# An antibody Fv against a Perkinsus solute-binding protein

The binder covers a helical stretch rich in acidic residues, along with neighbouring strands and loops, on an extracellular solute-binding protein from Perkinsus.

The target sequence, possibly a single domain: MLVCPSIFHLARGRFGVMSQRSVGCCPAGTQVIYEVNVKCKDDETAKRFFGWLVNQGHVAEVMKNEGFSSAEVLMDAEDPLKLVARYVVDSMDDLEAYSSGPGVVLKKAGIEKFGDSFTATRRVLRSAHTVFK

The starting Fv: VH: EVQLVESGGGLVQPGGSLKLSCAASGFTFSDYSMNWVRQAPGKGLEWVARIVVVLGVYDTYYADSVKDRFTISRDDSKNTAYLQMNNLKTEDTAVYYCARNFRPYAGSIAYWGQGTLVTVSS VL: QTVVTQEPSLTVSPGGTVTLTCGSSTGAVTENNQANWVQQKPGQAPRGLIGSTNIRFSGTPARFSGSLLGGKAALTLSGVQPEDEAEYYCLLRIKNLRVFGGGTKLTVL

The predicted pose of the binder on its target:
Amino acid sequence: MLVCPSIFHLARGRFGVMSQRSVGCCPAGTQVIYEVNVKCKDDETAKRFFGWLVNQGHVAEVMKNEGFSSAEVLMDAEDPLKLVARYVVDSMDDLEAYSSGPGVVLKKAGIEKFGDSFTATRRVLRSAHTVFK
Amino acid sequence: EVQLVESGGGLVQPGGSLKLSCAASGFTFSDYSMNWVRQAPGKGLEWVARIVVVLGVYDTYYADSVKDRFTISRDDSKNTAYLQMNNLKTEDTAVYYCARNFRPYAGSIAYWGQGTLVTVSS
Amino acid sequence: QTVVTQEPSLTVSPGGTVTLTCGSSTGAVTENNQANWVQQKPGQAPRGLIGSTNIRFSGTPARFSGSLLGGKAALTLSGVQPEDEAEYYCLLRIKNLRVFGGGTKLTVL
Repeated sequence: MLVCPSIFHLARGRFGVMSQRSVGCCPAGTQVIYEVNVKCKDDETAKRFFGWLVNQGHVAEVMKNEGFSSAEVLMDAEDPLKLVARYVVDSMDDLEAYSSGPGVVLKKAGIEKFGDSFTATRRVLRSAHTVFK
Repeated sequence: EVQLVESGGGLVQPGGSLKLSCAASGFTFSDYSMNWVRQAPGKGLEWVARIVVVLGVYDTYYADSVKDRFTISRDDSKNTAYLQMNNLKTEDTAVYYCARNFRPYAGSIAYWGQGTLVTVSS
Repeated sequence: QTVVTQEPSLTVSPGGTVTLTCGSSTGAVTENNQANWVQQKPGQAPRGLIGSTNIRFSGTPARFSGSLLGGKAALTLSGVQPEDEAEYYCLLRIKNLRVFGGGTKLTVL
């Protein structure tokens, strides 16, 4: 069982910013979740974007990078213009390596194909605890 | 304009402890991964530790030679990185450099401080 | 343990071309290893030159170029200047670790 020594890290002072006192307690190599949240401007773009992610192999190309273990393409249940590409990555080191090289190229490819017809935001989460039934 | 200034080096006996500081200026400190690299007298460079930052999330990595004895940390409010060194050994004698990655979310070391000398001897 | 291997020393005439190499004991060096080249002159702190295989840092002269060559990372100096006499270290990303080579002493004669 993974035991984090500090429950005080849950009392963060700023969103997405970690202070010295809230040092992460998970072991090195703990998996991370990398989310790319996409908002398309209209239905036509959303259908093309989904096709690019899945049918034209963009997500599969991302998955070729070292440390990427699984991916999901998610569609928002209420807003058909919102998509999520969600990746499980073996470590923060793997994600940093992706972000500094292959990720720049692949992000640029999306911008070249879709221009201003979408926006994207990104976040990183640590996999702290998982329960299976 | 990028400046990294190490401090806290000195003479310490085997088994002792020392905490190094790296004061940073000229950039947005919280966006950059930081490294400690050491160089024993007359020897090459040895990577010691790094603290990785991606989108405000942090993680740490250590060379096997220092794992469980050294702890890298940072205080973004003070623009400072730290290296806590415990149970020091004579083979830890080196100049310790603080080093910053080239770009945010990049893993390549580009900018170096001038170093601080740690001597571990009886 | 992974060993990163560089030529111990190389000599080049001013204006000449020299290539330094950087190999890994775990296999061929690829873009995933993010080869990072560092220069150090005697009595000075190290200076970063190139990262991510071939990306020159700000202030790195254009005569320095990085590549992958024959399963190794390579640093090529074209039109070598006397001030390029230094020790050159290669740093490779290997799994979650960073590993320096032993360094190449470049002599300009």

Numbering runs sequentially along each chain rather than by an antibody scheme. Binder residues are marked heavy or light; unmarked residues are the target's. All structures and outcomes here come from computation, not from an assay.

At the start, heavy R50, light R93 and light R98 form salt bridges with the acidic cluster of D93, D94 and E96. CDR-H2 lies across M92 and the strand residues from R122 to R126, while CDR-L1 meets E66, A97 and S100. Each design mutates the running best and is compared with it.

## CDR-L1 and the edges of the site

With light N32G and light Q34M, the predicted grip on the target is tighter than before. Glycine gives up the hydrogen bond and packing against E66. Methionine keeps the contact with A97 and packs against S100 instead of hydrogen-bonding to it. S100 also gains contact with heavy A106 and a hydrogen bond to the heavy G107 backbone, while light N96 loses its bond to S91. A closer fit around S100 may outweigh the losses. Both mutations are carried forward.

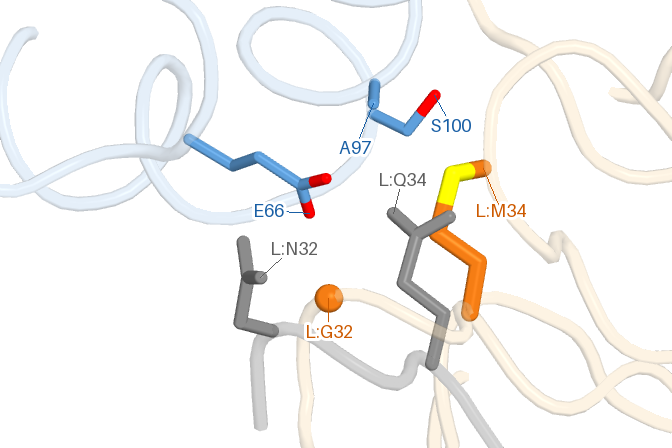
Light Q34M and light N32G near E66, A97 and S100, with old side chains gray, new ones orange and target residues blue. Dashes in these pictures mark polar contacts in a single prediction; a bond that most other predictions lack is treated as absent in the text.

Given heavy L55Q, heavy R103M, light S52D and light N96R, predicted binding drops. The glutamine loses leucine's contact with R123, and the new methionine finds no steady partner. The aspartate loses serine's hydrogen bond to the S100 backbone, and S100 also parts from heavy G107 and light M34. Light R96 adds packing against S91, which apparently cannot make up for these losses.

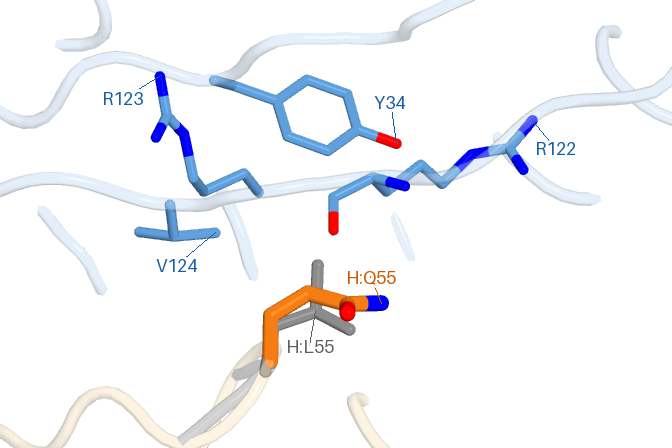
Heavy L55Q beside R122, R123 and V124.

Heavy A106S with light K95D disfavors binding in the model. Serine rests against S100 as alanine does, and light position 95 only grazes D93 either way, but the pose shifts and heavy V54 leaves V124. Repulsion between the new aspartate and D93 is one possible cause.

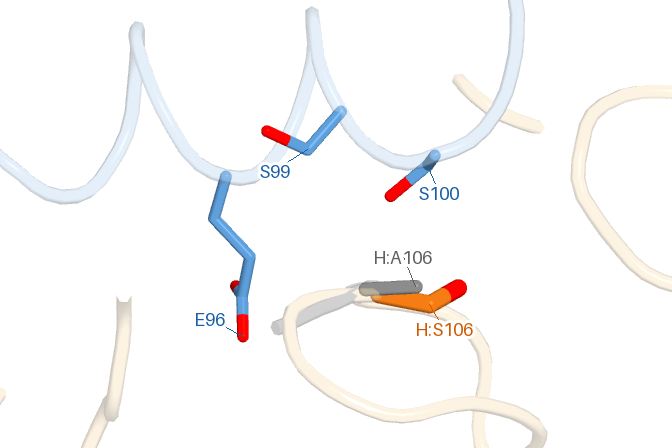
Heavy A106S near E96, S99 and S100.

## The light chain along the helix

Carrying heavy Y58E and light R93N, the binder is predicted to bind far worse than the running best. Beforehand, heavy Y58 hydrogen-bonds to R126 through its backbone, while light R93 forms salt bridges with E66, D93 and D94 and lies against A97. The variant cannot be placed reliably, so its contacts are unknown. Removing a positive charge and adding a negative one plausibly suits this acidic site poorly.

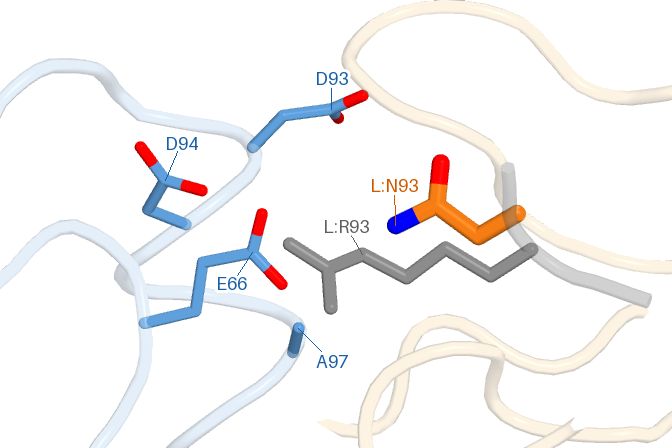
Light R93N with E66, D93, D94 and A97.

Heavy S33T with light M34Q probably impairs binding, according to the prediction. Threonine keeps the hydrogen bond to E96 and adds packing. The restored glutamine bonds to S100 and the A97 backbone, but heavy G107 and light S52 lose their bonds to S100. Methionine may be useful because it leaves S100 free for those partners: a new hydrogen bond can come at the price of others.

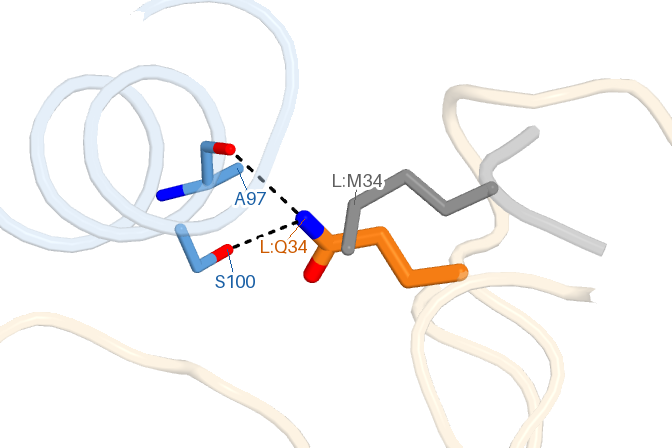
Light M34Q beside A97 and S100.

## CDR-H2 between M92 and R126

The binder with heavy Y58I and light N96S roughly matches the running best in predicted binding. Isoleucine preserves the bond to R126, which uses the binder's main chain. Serine only brushes D93, where asparagine packs, and heavy V54 loses V124. The tyrosine ring thus seems dispensable here, though neither mutation is kept.

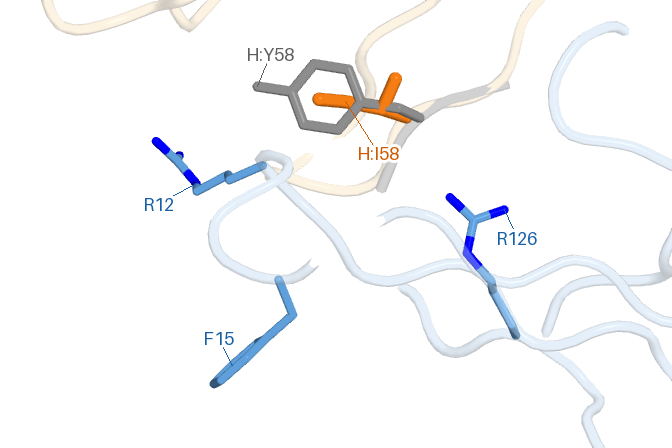
Heavy Y58I near R12, F15 and R126.

With heavy Y58D and heavy N101L, the computed grip is far looser than before. The backbone bond to R126 survives, but leucine cannot reproduce asparagine's hydrogen bond to E96. The pose shifts: heavy Y105 engages S99 and S100, while heavy V54, heavy L55 and heavy G107 lose V124, R123 and S100 respectively. Either the added acid or a nonpolar group beside the E96 carboxylate could be responsible.

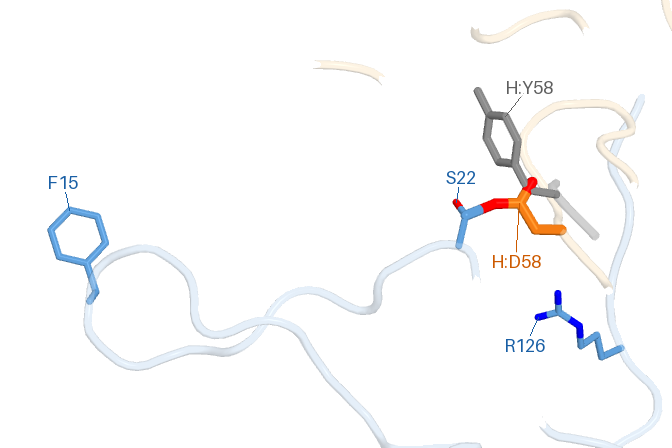
Heavy Y58D near F15, S22 and R126.

Given heavy V52H and heavy V53Y, modelled binding drops. Histidine retains valine's packing against M92 and E96 and adds a hydrogen bond to E96; tyrosine loses a faint contact with M92. In the shifted pose, heavy L55 gains L125 and R126, but heavy S33 loses its bond to E96 and heavy V54 lifts off L95 and E96. The larger side chains may lever the loop away from the helix.

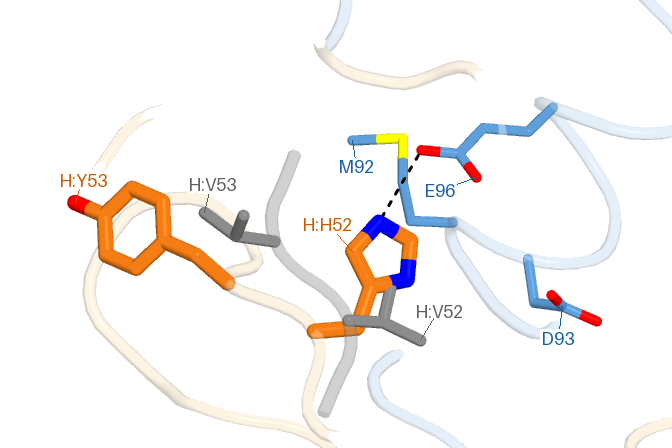
Heavy V52H and heavy V53Y near M92, D93 and E96, with the old binder laid onto the new pose.

Heavy V52K with heavy Y58F strongly disfavors predicted binding. No dependable pose emerges, so the fate of the packing against M92 and E96, and of the bond to R126, is unknown. Because heavy position 58 appears to tolerate isoleucine, suspicion falls on lysine, which puts a long, charged side chain where a compact valine meets M92.

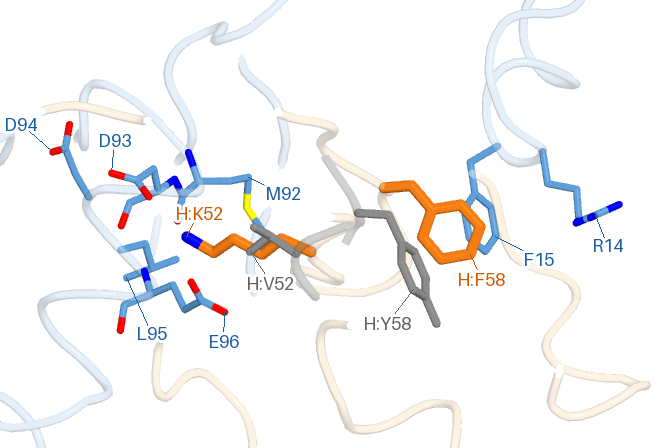
Heavy Y58F and heavy V52K near F15, M92 and E96, with the variant laid onto the earlier pose.

## CDR-H3 and the light-chain loops

Carrying heavy Y105F, heavy I109T, light G32H and light L97R, the binder is predicted to bind better than the running best. Histidine restores packing against E66, which glycine lacks. Phenylalanine skims S100 where tyrosine skims E96 and S99, and the other mutated positions have no steady target contact before or after. The pose shifts, parting heavy V54 from V124, heavy V57 from R126 and heavy G107 from S100. The E66 contact or the added positive charge may help, but the contacts do not fully explain the gain. All four mutations are carried forward.

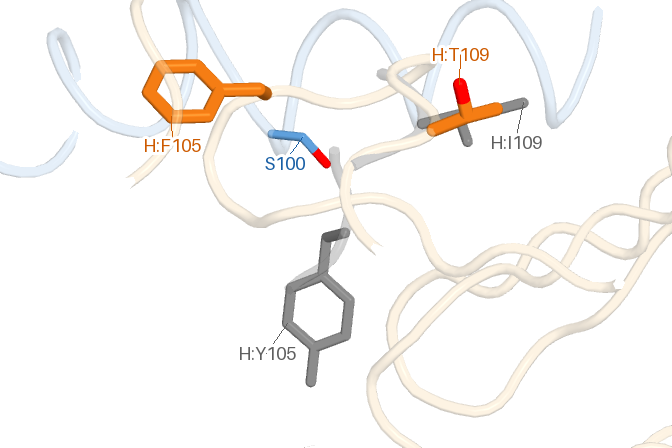
Heavy Y105F and heavy I109T with S100, the old binder laid onto the new pose.

Heavy R103N with light K95N probably improves binding, as modelled. Where arginine has no steady partner, heavy N103 hydrogen-bonds to S100 and the A97 backbone. Light position 95 loses its marginal contact with D93, and heavy N101 no longer bonds to E96, so that bond seems not to be essential. A short amide that fits against the helix is the likeliest explanation, though it is not tested alone. Both mutations join the running best.

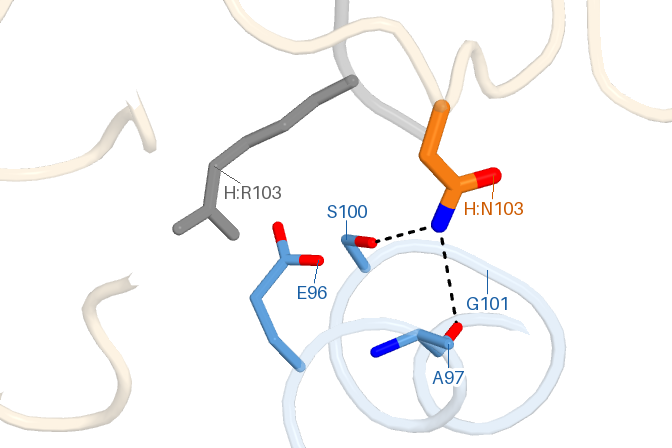
Heavy R103N near E96, A97, S100 and G101, with the old binder laid onto the new pose.

## Salt bridges and their neighbours

The binder with heavy Y58H and heavy D59E is predicted to underperform the running best by a wide margin. By now heavy D59 both lies against M92 and forms a salt bridge with R126. Glutamate keeps these and also reaches A28 and the G29 backbone, while histidine keeps the main-chain bond to R126. The contacts do not explain this result.

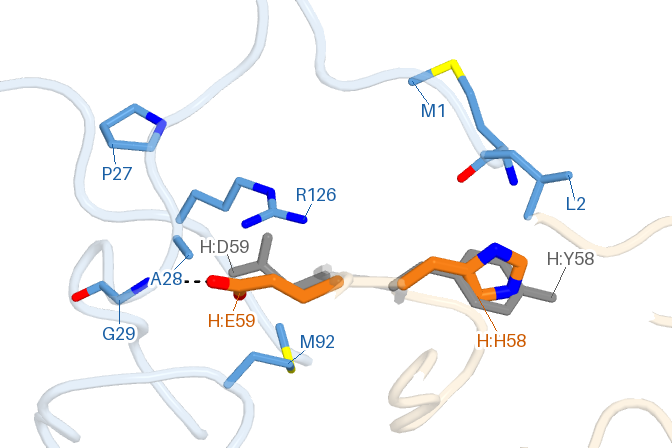
Heavy D59E and heavy Y58H near A28, G29, M92 and R126.

With heavy F105S and light R93Y, the expected grip is far looser than before. Serine loses the ring's packing against G101. Tyrosine lies against D93 and D94 and hydrogen-bonds to D94, but cannot replace arginine's salt bridges. Heavy N103 also loses its bond to S100, and light N96 lets go of S91 and D93. Both designs that replace light R93 fare much worse, suggesting that its charge matters, although each carries another mutation.

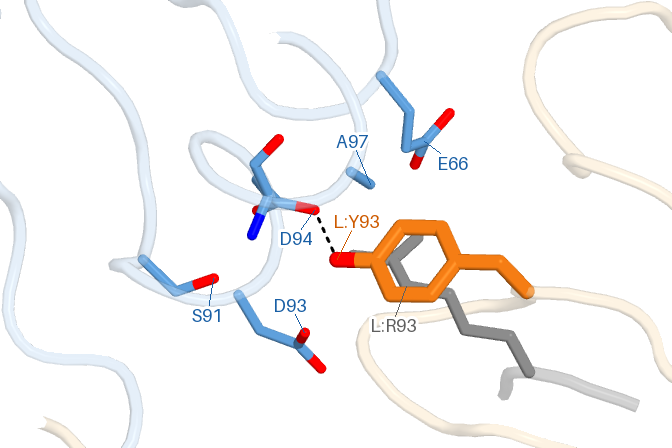
Light R93Y among E66, S91, D93, D94 and A97.

Given heavy S33G and heavy V53T, computed binding drops. Glycine bonds to E96 through its backbone in place of serine's bond, and threonine stays peripheral, like the valine it replaces. Nearby packing rearranges, with heavy V54 taking over V124 from heavy L55. Heavy N103 and light N96 lose their hydrogen bonds to S100 and S91 respectively, which may account for the decline.

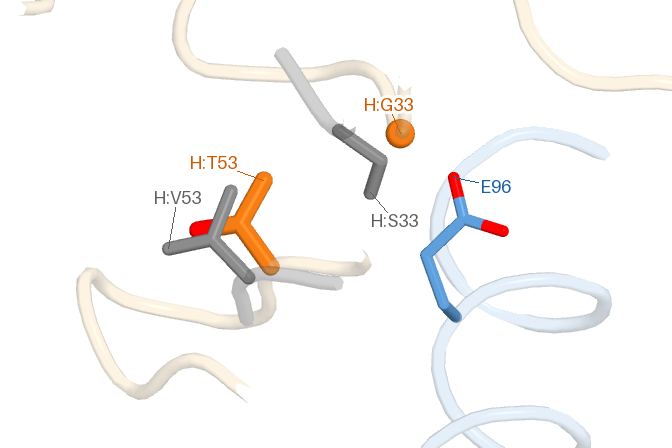
Heavy V53T and heavy S33G beside E96.

Heavy D59Y with heavy F105L strongly disfavors binding in the prediction, and the complex is too uncertain for contacts to be read. Tyrosine lacks the charge for aspartate's salt bridge to R126 and may crowd M92, while leucine may not cover G101 as phenylalanine does. Their effects cannot be separated.

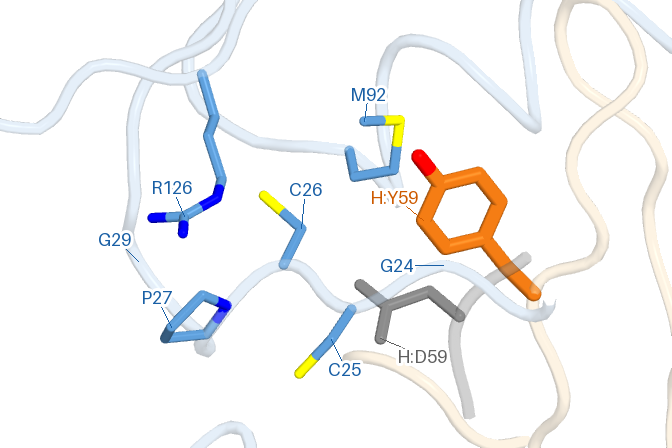
Heavy D59Y near P27, G29, M92 and R126.

## The whole interface

The best design overall is the one completed by heavy R103N and light K95N. It also carries heavy Y105F, heavy I109T, light N32H (by way of glycine), light Q34M and light L97R. Its interface is modelled with confidence, and it is predicted to bind far better than the starting Fv.

Its sequence: VH: EVQLVESGGGLVQPGGSLKLSCAASGFTFSDYSMNWVRQAPGKGLEWVARIVVVLGVYDTYYADSVKDRFTISRDDSKNTAYLQMNNLKTEDTAVYYCARNFNPFAGSTAYWGQGTLVTVSS VL: QTVVTQEPSLTVSPGGTVTLTCGSSTGAVTEHNMANWVQQKPGQAPRGLIGSTNIRFSGTPARFSGSLLGGKAALTLSGVQPEDEAEYYCLLRINNRRVFGGGTKLTVL

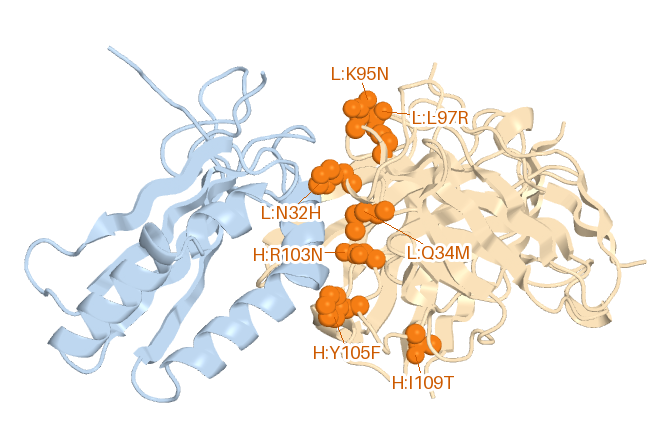
The final complex, with the target pale blue, the binder pale orange and side chains that differ from the start as orange spheres.

The predictions favor arginines facing the acidic helix: heavy R50 at D93 and E96, light R93 at D93 and D94, and light R98 at D93. Alongside them, they favor aliphatic side chains at heavy positions 52, 54, 55 and 57 over M92 and V124. R126 is met by a short acid, heavy D59, and by the backbone of heavy position 58, while heavy S33 hydrogen-bonds to E96.

Around that core, the favored combination has a small amide at heavy 103 for A97 and S100, methionine at light 34 against A97, phenylalanine at heavy 105 against G101 and histidine at light 32 against E66. These preferences are inferred from the modelled contacts and from mutations made in groups.

The predictions argue against neutralizing light R93, putting bulk or charge at heavy 52, enlarging heavy D59 or adding acids near the helix. They also caution against judging a mutation by its own new contacts, since those of its neighbours may be lost.